Substitutions in a nanobody designed against a PemK/MazF family toxin

A protein surface that mixes acidic, basic and nonpolar groups poses a problem of complementarity: a binder must replace the water it displaces from polar atoms while fitting closely against the rest. Here the surface belonged to a type II toxin-antitoxin system PemK/MazF family toxin from Aureimonas, and the binder was a 117-residue nanobody (VHH). All structures and effects on binding described here were computed, and none was measured.

Target sequence: MLTAISSATLLRRSPSGTAKRTRRATPIFRRGDIVRVPFPFVETNRTRNRPGLVVSNGTTSSRFGLLWVVMITGAGHEPWPEDVDVGPSHADFGLAIPSRIRVAKIAAISASQASLVGQIDKTILDAVMKRVRAIVGLD

Starting nanobody: QVQLQESGGGLVQPGGSLRLSCAASGSTSSISTMGWYRQAPGKQRELVAAIYDNGNTDYADSVKGRFTISRDNAKNTVYLQMNSLKPEDTAVYYCTAITARRRLAYWGQGTQVTVSS

Structure prediction before any mutation:
Amino acid sequence: MLTAISSATLLRRSPSGTAKRTRRATPIFRRGDIVRVPFPFVETNRTRNRPGLVVSNGTTSSRFGLLWVVMITGAGHEPWPEDVDVGPSHADFGLAIPSRIRVAKIAAISASQASLVGQIDKTILDAVMKRVRAIVGLD
Amino acid sequence: QVQLQESGGGLVQPGGSLRLSCAASGSTSSISTMGWYRQAPGKQRELVAAIYDNGNTDYADSVKGRFTISRDNAKNTVYLQMNSLKPEDTAVYYCTAITARRRLAYWGQGTQVTVSS
Repeated sequence: MLTAISSATLLRRSPSGTAKRTRRATPIFRRGDIVRVPFPFVETNRTRNRPGLVVSNGTTSSRFGLLWVVMITGAGHEPWPEDVDVGPSHADFGLAIPSRIRVAKIAAISASQASLVGQIDKTILDAVMKRVRAIVGLD
Repeated sequence: QVQLQESGGGLVQPGGSLRLSCAASGSTSSISTMGWYRQAPGKQRELVAAIYDNGNTDYADSVKGRFTISRDNAKNTVYLQMNSLKPEDTAVYYCTAITARRRLAYWGQGTQVTVSS
């Protein structure tokens, strides 16, 4: 008897053992992590792998597989009013060059496509979150 | 503290191969991500390859298919096999490591790779 296999088969495609050779799950990212992600550029309708800062909490990653990521750009670019300078400790955070956090450029990115680069310090993270709150109208 | 020691750099002809190694020592128990960056004269430091805790890797587009990153977790060592080398691969190559718990990044002092005829 052929059941309605196509839809039911999709629902039964749990990896019953074929995925047992999988090495490890994607790390659970948290607010303050610097990640490398395929960041979308609206101006060009393309994505590019760039550093970004996670501003969502770990629940967003663990429940939905998503990160809210603000773009990190080189400090040589023209600054925007909402930018936060990373400062002289950029290498300690995993950033190879002097950098700015461009808070106004935010994207929702699949956590499975993110790779850990480092973590920002609390002072800089607090400055970023202050700007995020202002942008979304929560102050 | 983590110390990183690169080795394997040198002079090679176009089309040749080199294998870079980077051994981590010190407080290595929580190293998560290891990788390689490079910096050519007059250019910004750029990612070459990274290997992550979950076994995934990332490569710069310019090196895909030619370079292979691997790691030996028991030795806290990362390797970069560089094949089909081109003059534009000439740079100082830096090893990096990131600790999982504190997310601190460590950098080696760099090793020169020169590709010329």

Residues were numbered sequentially along each chain, without an antibody numbering scheme. Every substitution was made in the binder and judged against the parent sequence, meaning the best design up to that point. The starting nanobody had no reliably modelled position on the toxin.

In trial 1, N54S in CDR2 was predicted to bind more weakly. Neither the asparagine nor the serine version docked convincingly, so no contact could explain the difference, and the parent sequence was kept.

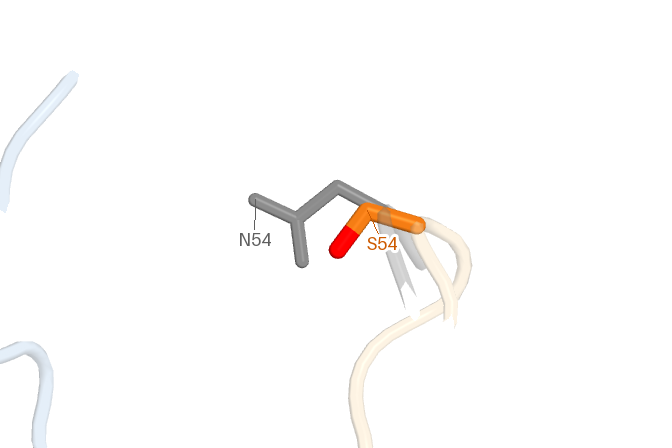
N54S, with no target residue near enough to draw; close-ups show old side chains in gray, new ones in orange and target residues in blue. Dashes in these pictures mark polar contacts in a single prediction; the text follows the consensus of the predictions, so the two can differ.

Trial 2 introduced L104K in CDR3, and predicted binding became far tighter. A defined complex emerged, in which the lysine lay against target Phe93 and formed a salt bridge with target Asp121. Lysine probably suited this spot because it offers both a hydrocarbon stem for the ring and a positive tip for the carboxylate, which leucine lacks. This variant became the parent sequence.

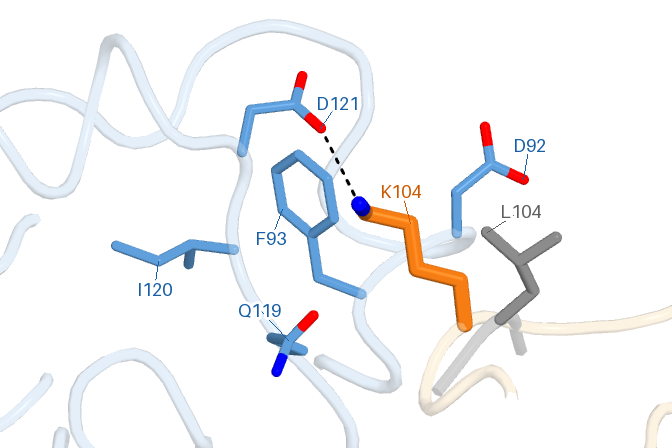
L104K near target Phe93, Gln119 and Asp121.

Trial 3 combined D53R, G55D and R103Q, and was predicted to bind far more weakly, with no dependable pose. In the parent, binder Arg103 had formed a salt bridge with target Asp33, hydrogen-bonded to the backbones of target Ile28 and Gln119, and rested against target Leu116, despite the like charge of nearby target Arg30. Binder positions 53 and 55 had made little or no contact, so losing the arginine was a plausible, though unisolated, cause.

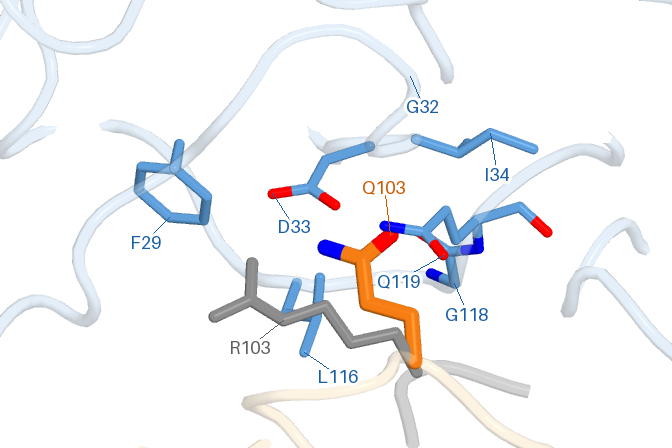
R103Q laid onto the parent pose, near target Asp33, Leu116 and Gln119.

The single CDR1 substitution S32D, in trial 4, also gave much weaker predicted binding. The serine had sat against target Leu116, whereas the aspartate variant could not be placed reliably. A short, charged side chain may have been too costly to strip of water beside a leucine.

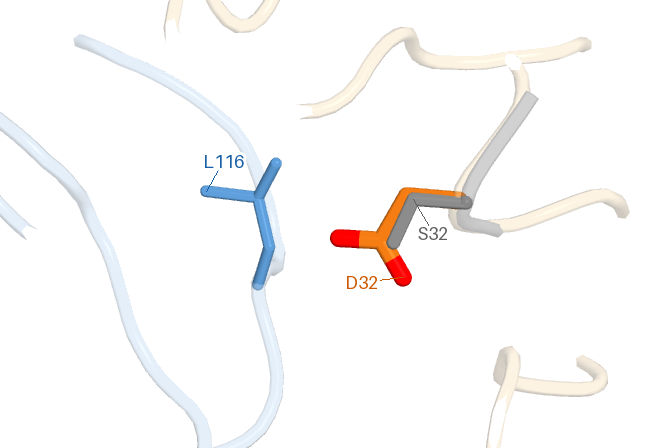
S32D laid onto the parent pose beside target Leu116.

With Y52E, D53Y and R103D in trial 5, predicted binding weakened sharply and the defined pose disappeared. The variant gave up binder Tyr52, which had lain against target Arg36 and Ser115, and put a negative charge where the arginine had paired with target Asp33. Either change could have contributed.

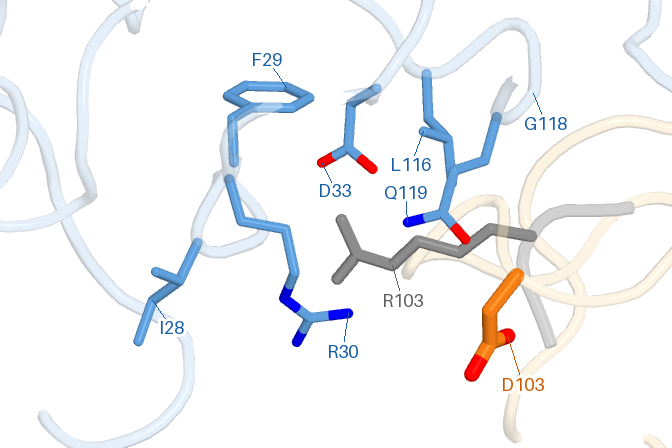
R103D laid onto the parent pose, near target Arg30, Asp33 and Gln119.

Trial 6, with S29G, Y52N and T57I, was predicted to bind more tightly. Binder Asn52 traded the tyrosine's contact with target Arg36 for hydrogen bonds to target Ser115 and the backbone of target Ala114, while binder Gly29 and Ile57 made no lasting contact. The pose shifted, moving framework Tyr37 from target Ala91, Gly94 and Leu95 to Ala96. The gain could not be assigned to one substitution, and all three were carried forward.

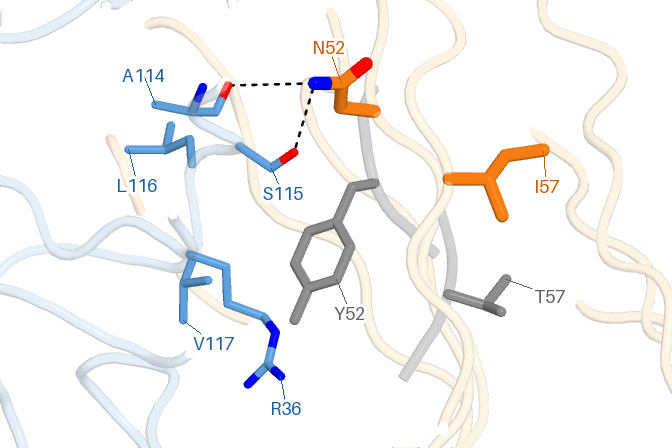
Y52N and T57I near target Arg36, Ala114 and Ser115.

N52F, N56G and R103V, tested in trial 7, led to far weaker predicted binding. No credible complex remained. The substitutions removed the side chains behind the hydrogen bonds from binder Asn52 to target Ala114 and Ser115, and from binder Asn56 to the backbone of target Ser112, as well as the salt bridge to target Asp33.

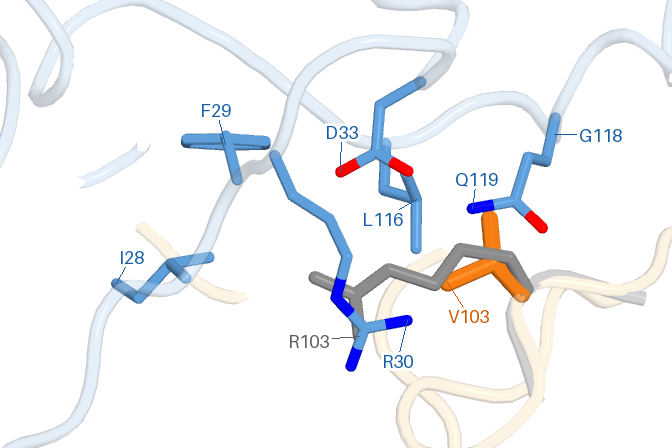
R103V laid onto the parent pose, near target Ile28, Asp33 and Gln119.

Trial 8 brought together S32K, T33R and N52Y, and predicted binding tightened. Binder Lys32 kept the contact with target Leu116, perhaps through its long stem. Binder Thr33 had hydrogen-bonded to the backbone of that leucine; the longer arginine instead reached the backbone of target Gly94 and lay along target Val117. The restored Tyr52 gave up the asparagine's hydrogen bonds but covered target Arg36, Ser115 and Val117. As the pose shifted, framework Tyr37 regained its hydrogen bonds to the backbones of target Gly94 and Leu95. The set entered the parent sequence together.

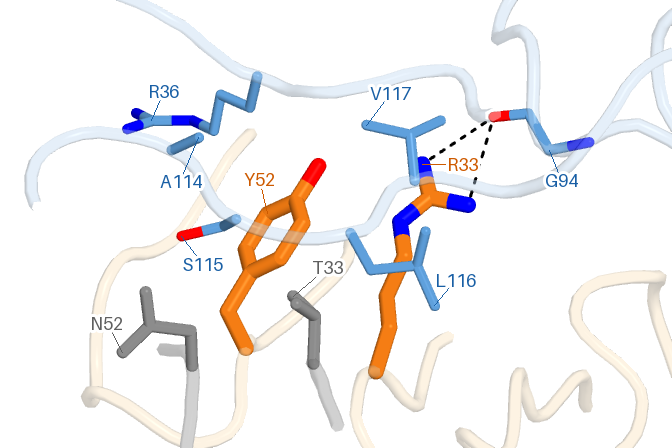
N52Y and T33R near target Arg36, Gly94, Ser115 and Val117.

In trial 9, S30G, I57T and I98Y were predicted to weaken binding. Binder Tyr98 touched the same target residues as the isoleucine, Leu116, Val117 and Gly118, and the other two positions had scarcely engaged the toxin. However, the pose moved and binder Arg33 lost its hydrogen bond to target Gly94, possibly because the larger ring needed more room.

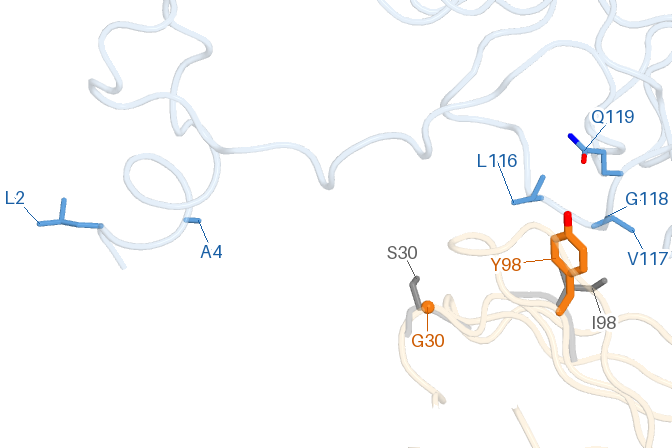
I98Y and S30G, with target Leu116, Val117 and Gly118.

The trial 10 variant, K32N, R103T and K104P, was predicted to bind more weakly. Binder Asn32 still met target Leu116, but Thr103 lost the arginine's contacts, and Pro104 only grazed target Asp92, abandoning Phe93 and Asp121. In the shifted pose, binder Arg102 took over the salt bridge to target Asp33, which may have cushioned the loss.

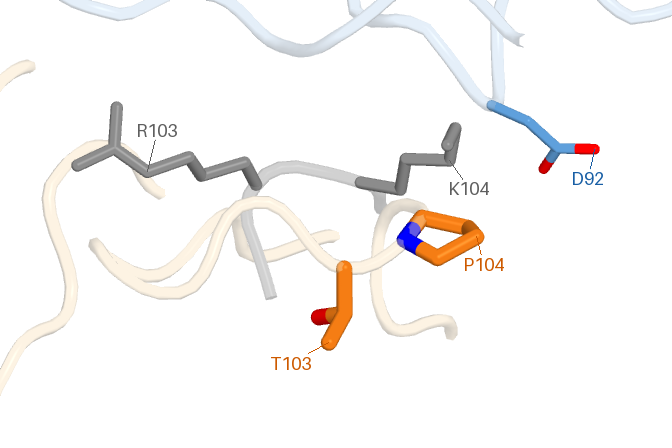
R103T and K104P near target Asp92, with the parent laid onto the new pose.

Trial 11 tested D53N, I98F and K104D; predicted binding was much weaker, and docking became uncertain. Besides enlarging the residue that had faced target Leu116 to Gly118, the variant reversed the charge opposite target Asp121, which would be expected to turn attraction into repulsion.

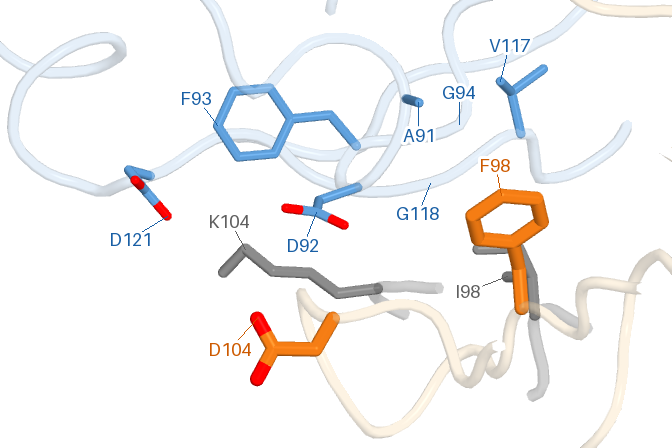
K104D and I98F laid onto the parent pose, near target Phe93, Val117 and Asp121.

Y52W, T99F and A105H, in trial 12, produced a large predicted loss of binding. The tryptophan kept the tyrosine's partners and added target Leu116, which binder Phe99, like the threonine before it, merely brushed. Binder Ala105 had made a main-chain hydrogen bond with target Asp92, whereas the histidine engaged target Gly94 and Val117. Binder Lys32, Arg33 and Asn54 lost contacts with target Leu116, Val117 and Ser115, respectively, suggesting that the added bulk disturbed the surrounding fit.

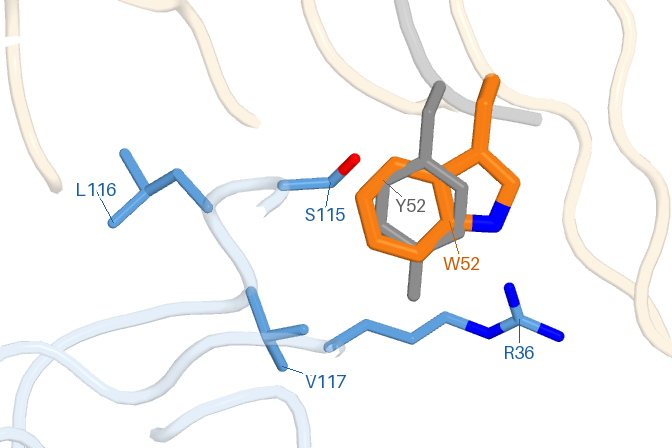
Y52W near target Arg36, Ser115, Leu116 and Val117.

Trial 13 carried K32Y, R33K and R103S and was predicted to bind far more weakly. The CDR1 residues actually gained contacts: binder Tyr32 reached target Ala25 and Pro27, and Lys33 added a hydrogen bond to the backbone of target Val117. Binder Ser103, however, touched only target Gln119, and in the shifted pose binder Lys104 lost target Phe93 and Asp121. The CDR1 gains apparently could not offset the loss of both CDR3 salt bridges.

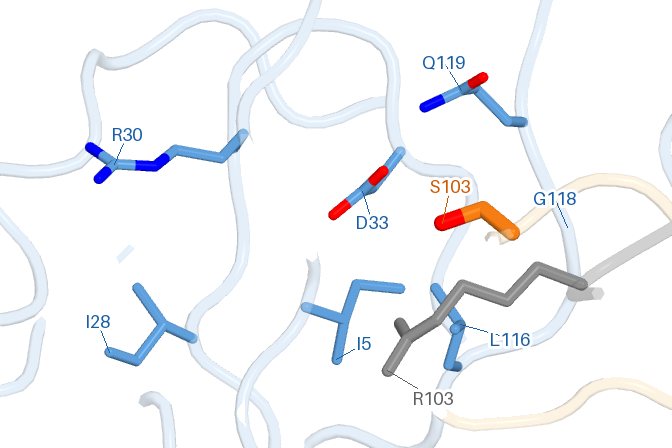
R103S near target Arg30, Asp33 and Gln119.

For K32Y, R33L and N56D in trial 14, predicted binding fell steeply and no pose could be trusted. Leucine could not supply the side-chain hydrogen bond from binder position 33 to target Gly94. Aspartate at binder position 56, where asparagine had touched target Arg36, looked complementary in charge but did not rescue the combination.

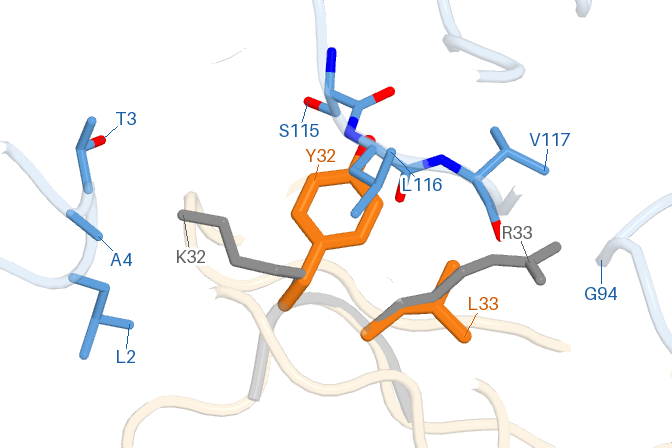
K32Y and R33L laid onto the parent pose, near target Gly94, Leu116 and Val117.

Trial 15, with S30A, D53K and R102P, was likewise predicted to bind much more weakly, without a settled pose. The contacts did not explain this, since of the three original residues only Arg102 had even grazed the target, at Gln119. Proline may have distorted CDR3 next to binder Arg103.

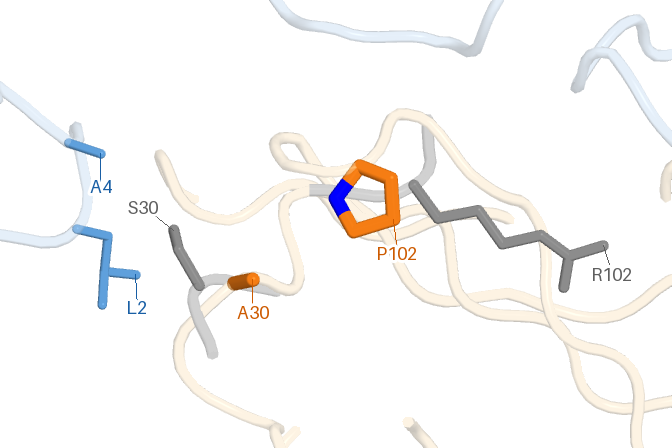
R102P and S30A laid onto the parent pose, with target Leu2 and Ala4.

In trial 16, D53T alone gave far weaker predicted binding and a different pose. Neither aspartate nor threonine made persistent contact with the toxin, so any role of binder Asp53 was probably indirect, perhaps in shaping CDR2.

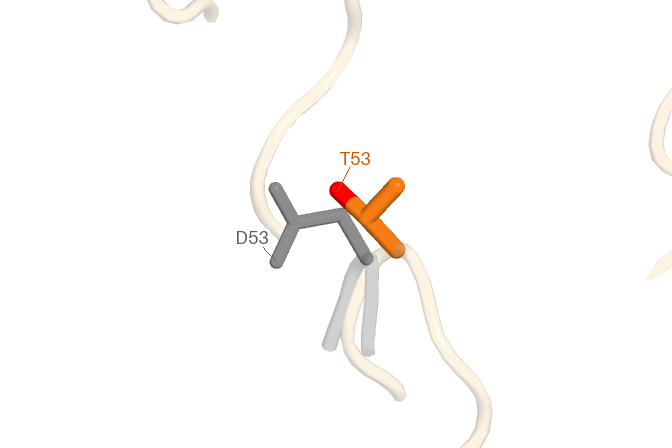
D53T, with the parent laid onto the new pose and no target residue close enough to draw.

K32R, Y52F and R103I made up trial 17, which was predicted to bind far more weakly. Binder Phe52 preserved the tyrosine's contacts, but Arg32 only skimmed target Leu116, and Ile103 retained just a slight touch on target Gln119. Binder Ile98 and Lys104 also lost contact with target Gly118 and Phe93, respectively, consistent with a loosening of CDR3.

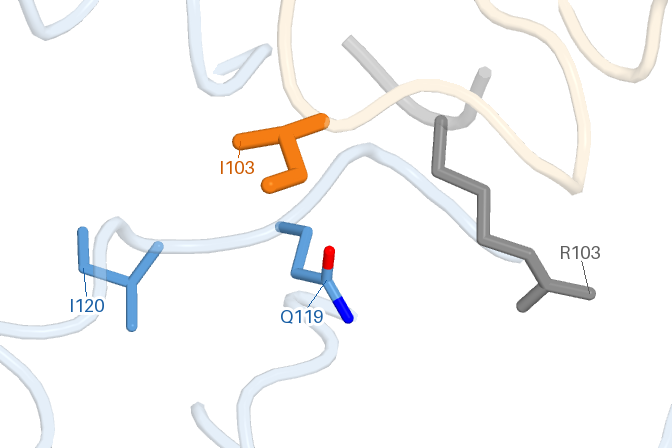
R103I near target Gln119 and Ile120, with the parent laid onto the new pose.

Trial 18 combined Y52F, I57T and R103V, and predicted binding was weaker. Binder Phe52 held target Ser115 and Val117 but not Arg36, and neither Thr57 nor Val103 maintained a contact. Binder Asn54, Asn56 and Lys104 lost contacts with target Ser115, Arg36 and Phe93, respectively, so the disturbance again spread beyond the substituted positions.

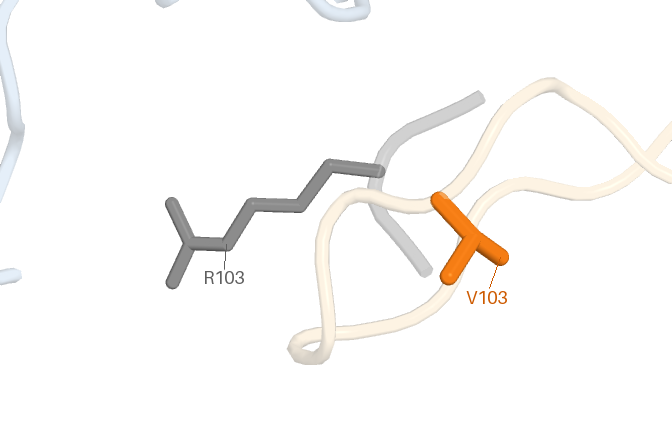
R103V, with the parent laid onto the new pose and no target residue within drawing distance.

The best design overall was that of trial 8, which differed from the start by S29G, S32K, T33R, T57I and L104K. It had a confidently modelled interface and was predicted to bind far more tightly than the starting nanobody.

Final sequence: QVQLQESGGGLVQPGGSLRLSCAASGSTGSIKRMGWYRQAPGKQRELVAAIYDNGNIDYADSVKGRFTISRDNAKNTVYLQMNSLKPEDTAVYYCTAITARRRKAYWGQGTQVTVSS

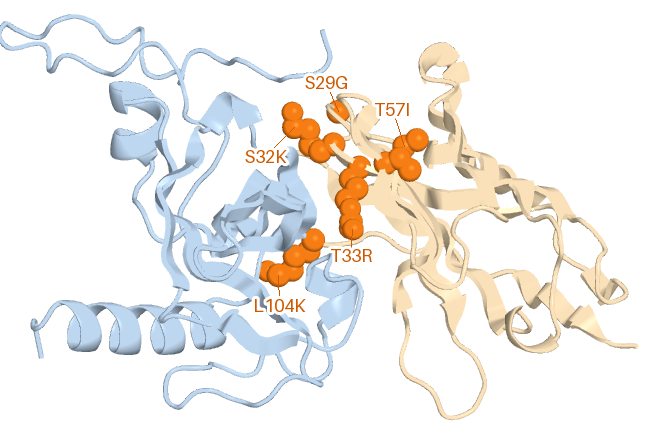
The final complex, with the target in pale blue, the binder in pale orange and side chains that differ from the start as orange spheres.

The predictions favored a binder with two long, positive side chains in CDR3: Lys104, against target Phe93 and Asp121, and Arg103, paired with target Asp33 and the neighboring backbone. The lysine's benefit was shown alone; the arginine was never replaced alone, but every variant lacking it fared worse. Target Ser115 to Gly118 was best covered by binder Lys32, Arg33, Tyr52 and Ile98, with Arg33 also hydrogen-bonding to target Gly94, although asparagine at position 52 was compatible with an improved design too. Binder Asp58 paired with target Arg36, while framework Tyr37, Gln44, Arg45, Leu47 and Trp107, together with CDR3 Ala105, engaged target His90 to Ala96; of these, only Ala105 was varied. The predictions disfavored aspartate at binder position 32 and threonine in place of Asp53. On the weaker evidence of combined substitutions, they also disfavored acidic residues at 103 or 104, proline in CDR3, and added bulk at 98, 99 or 105.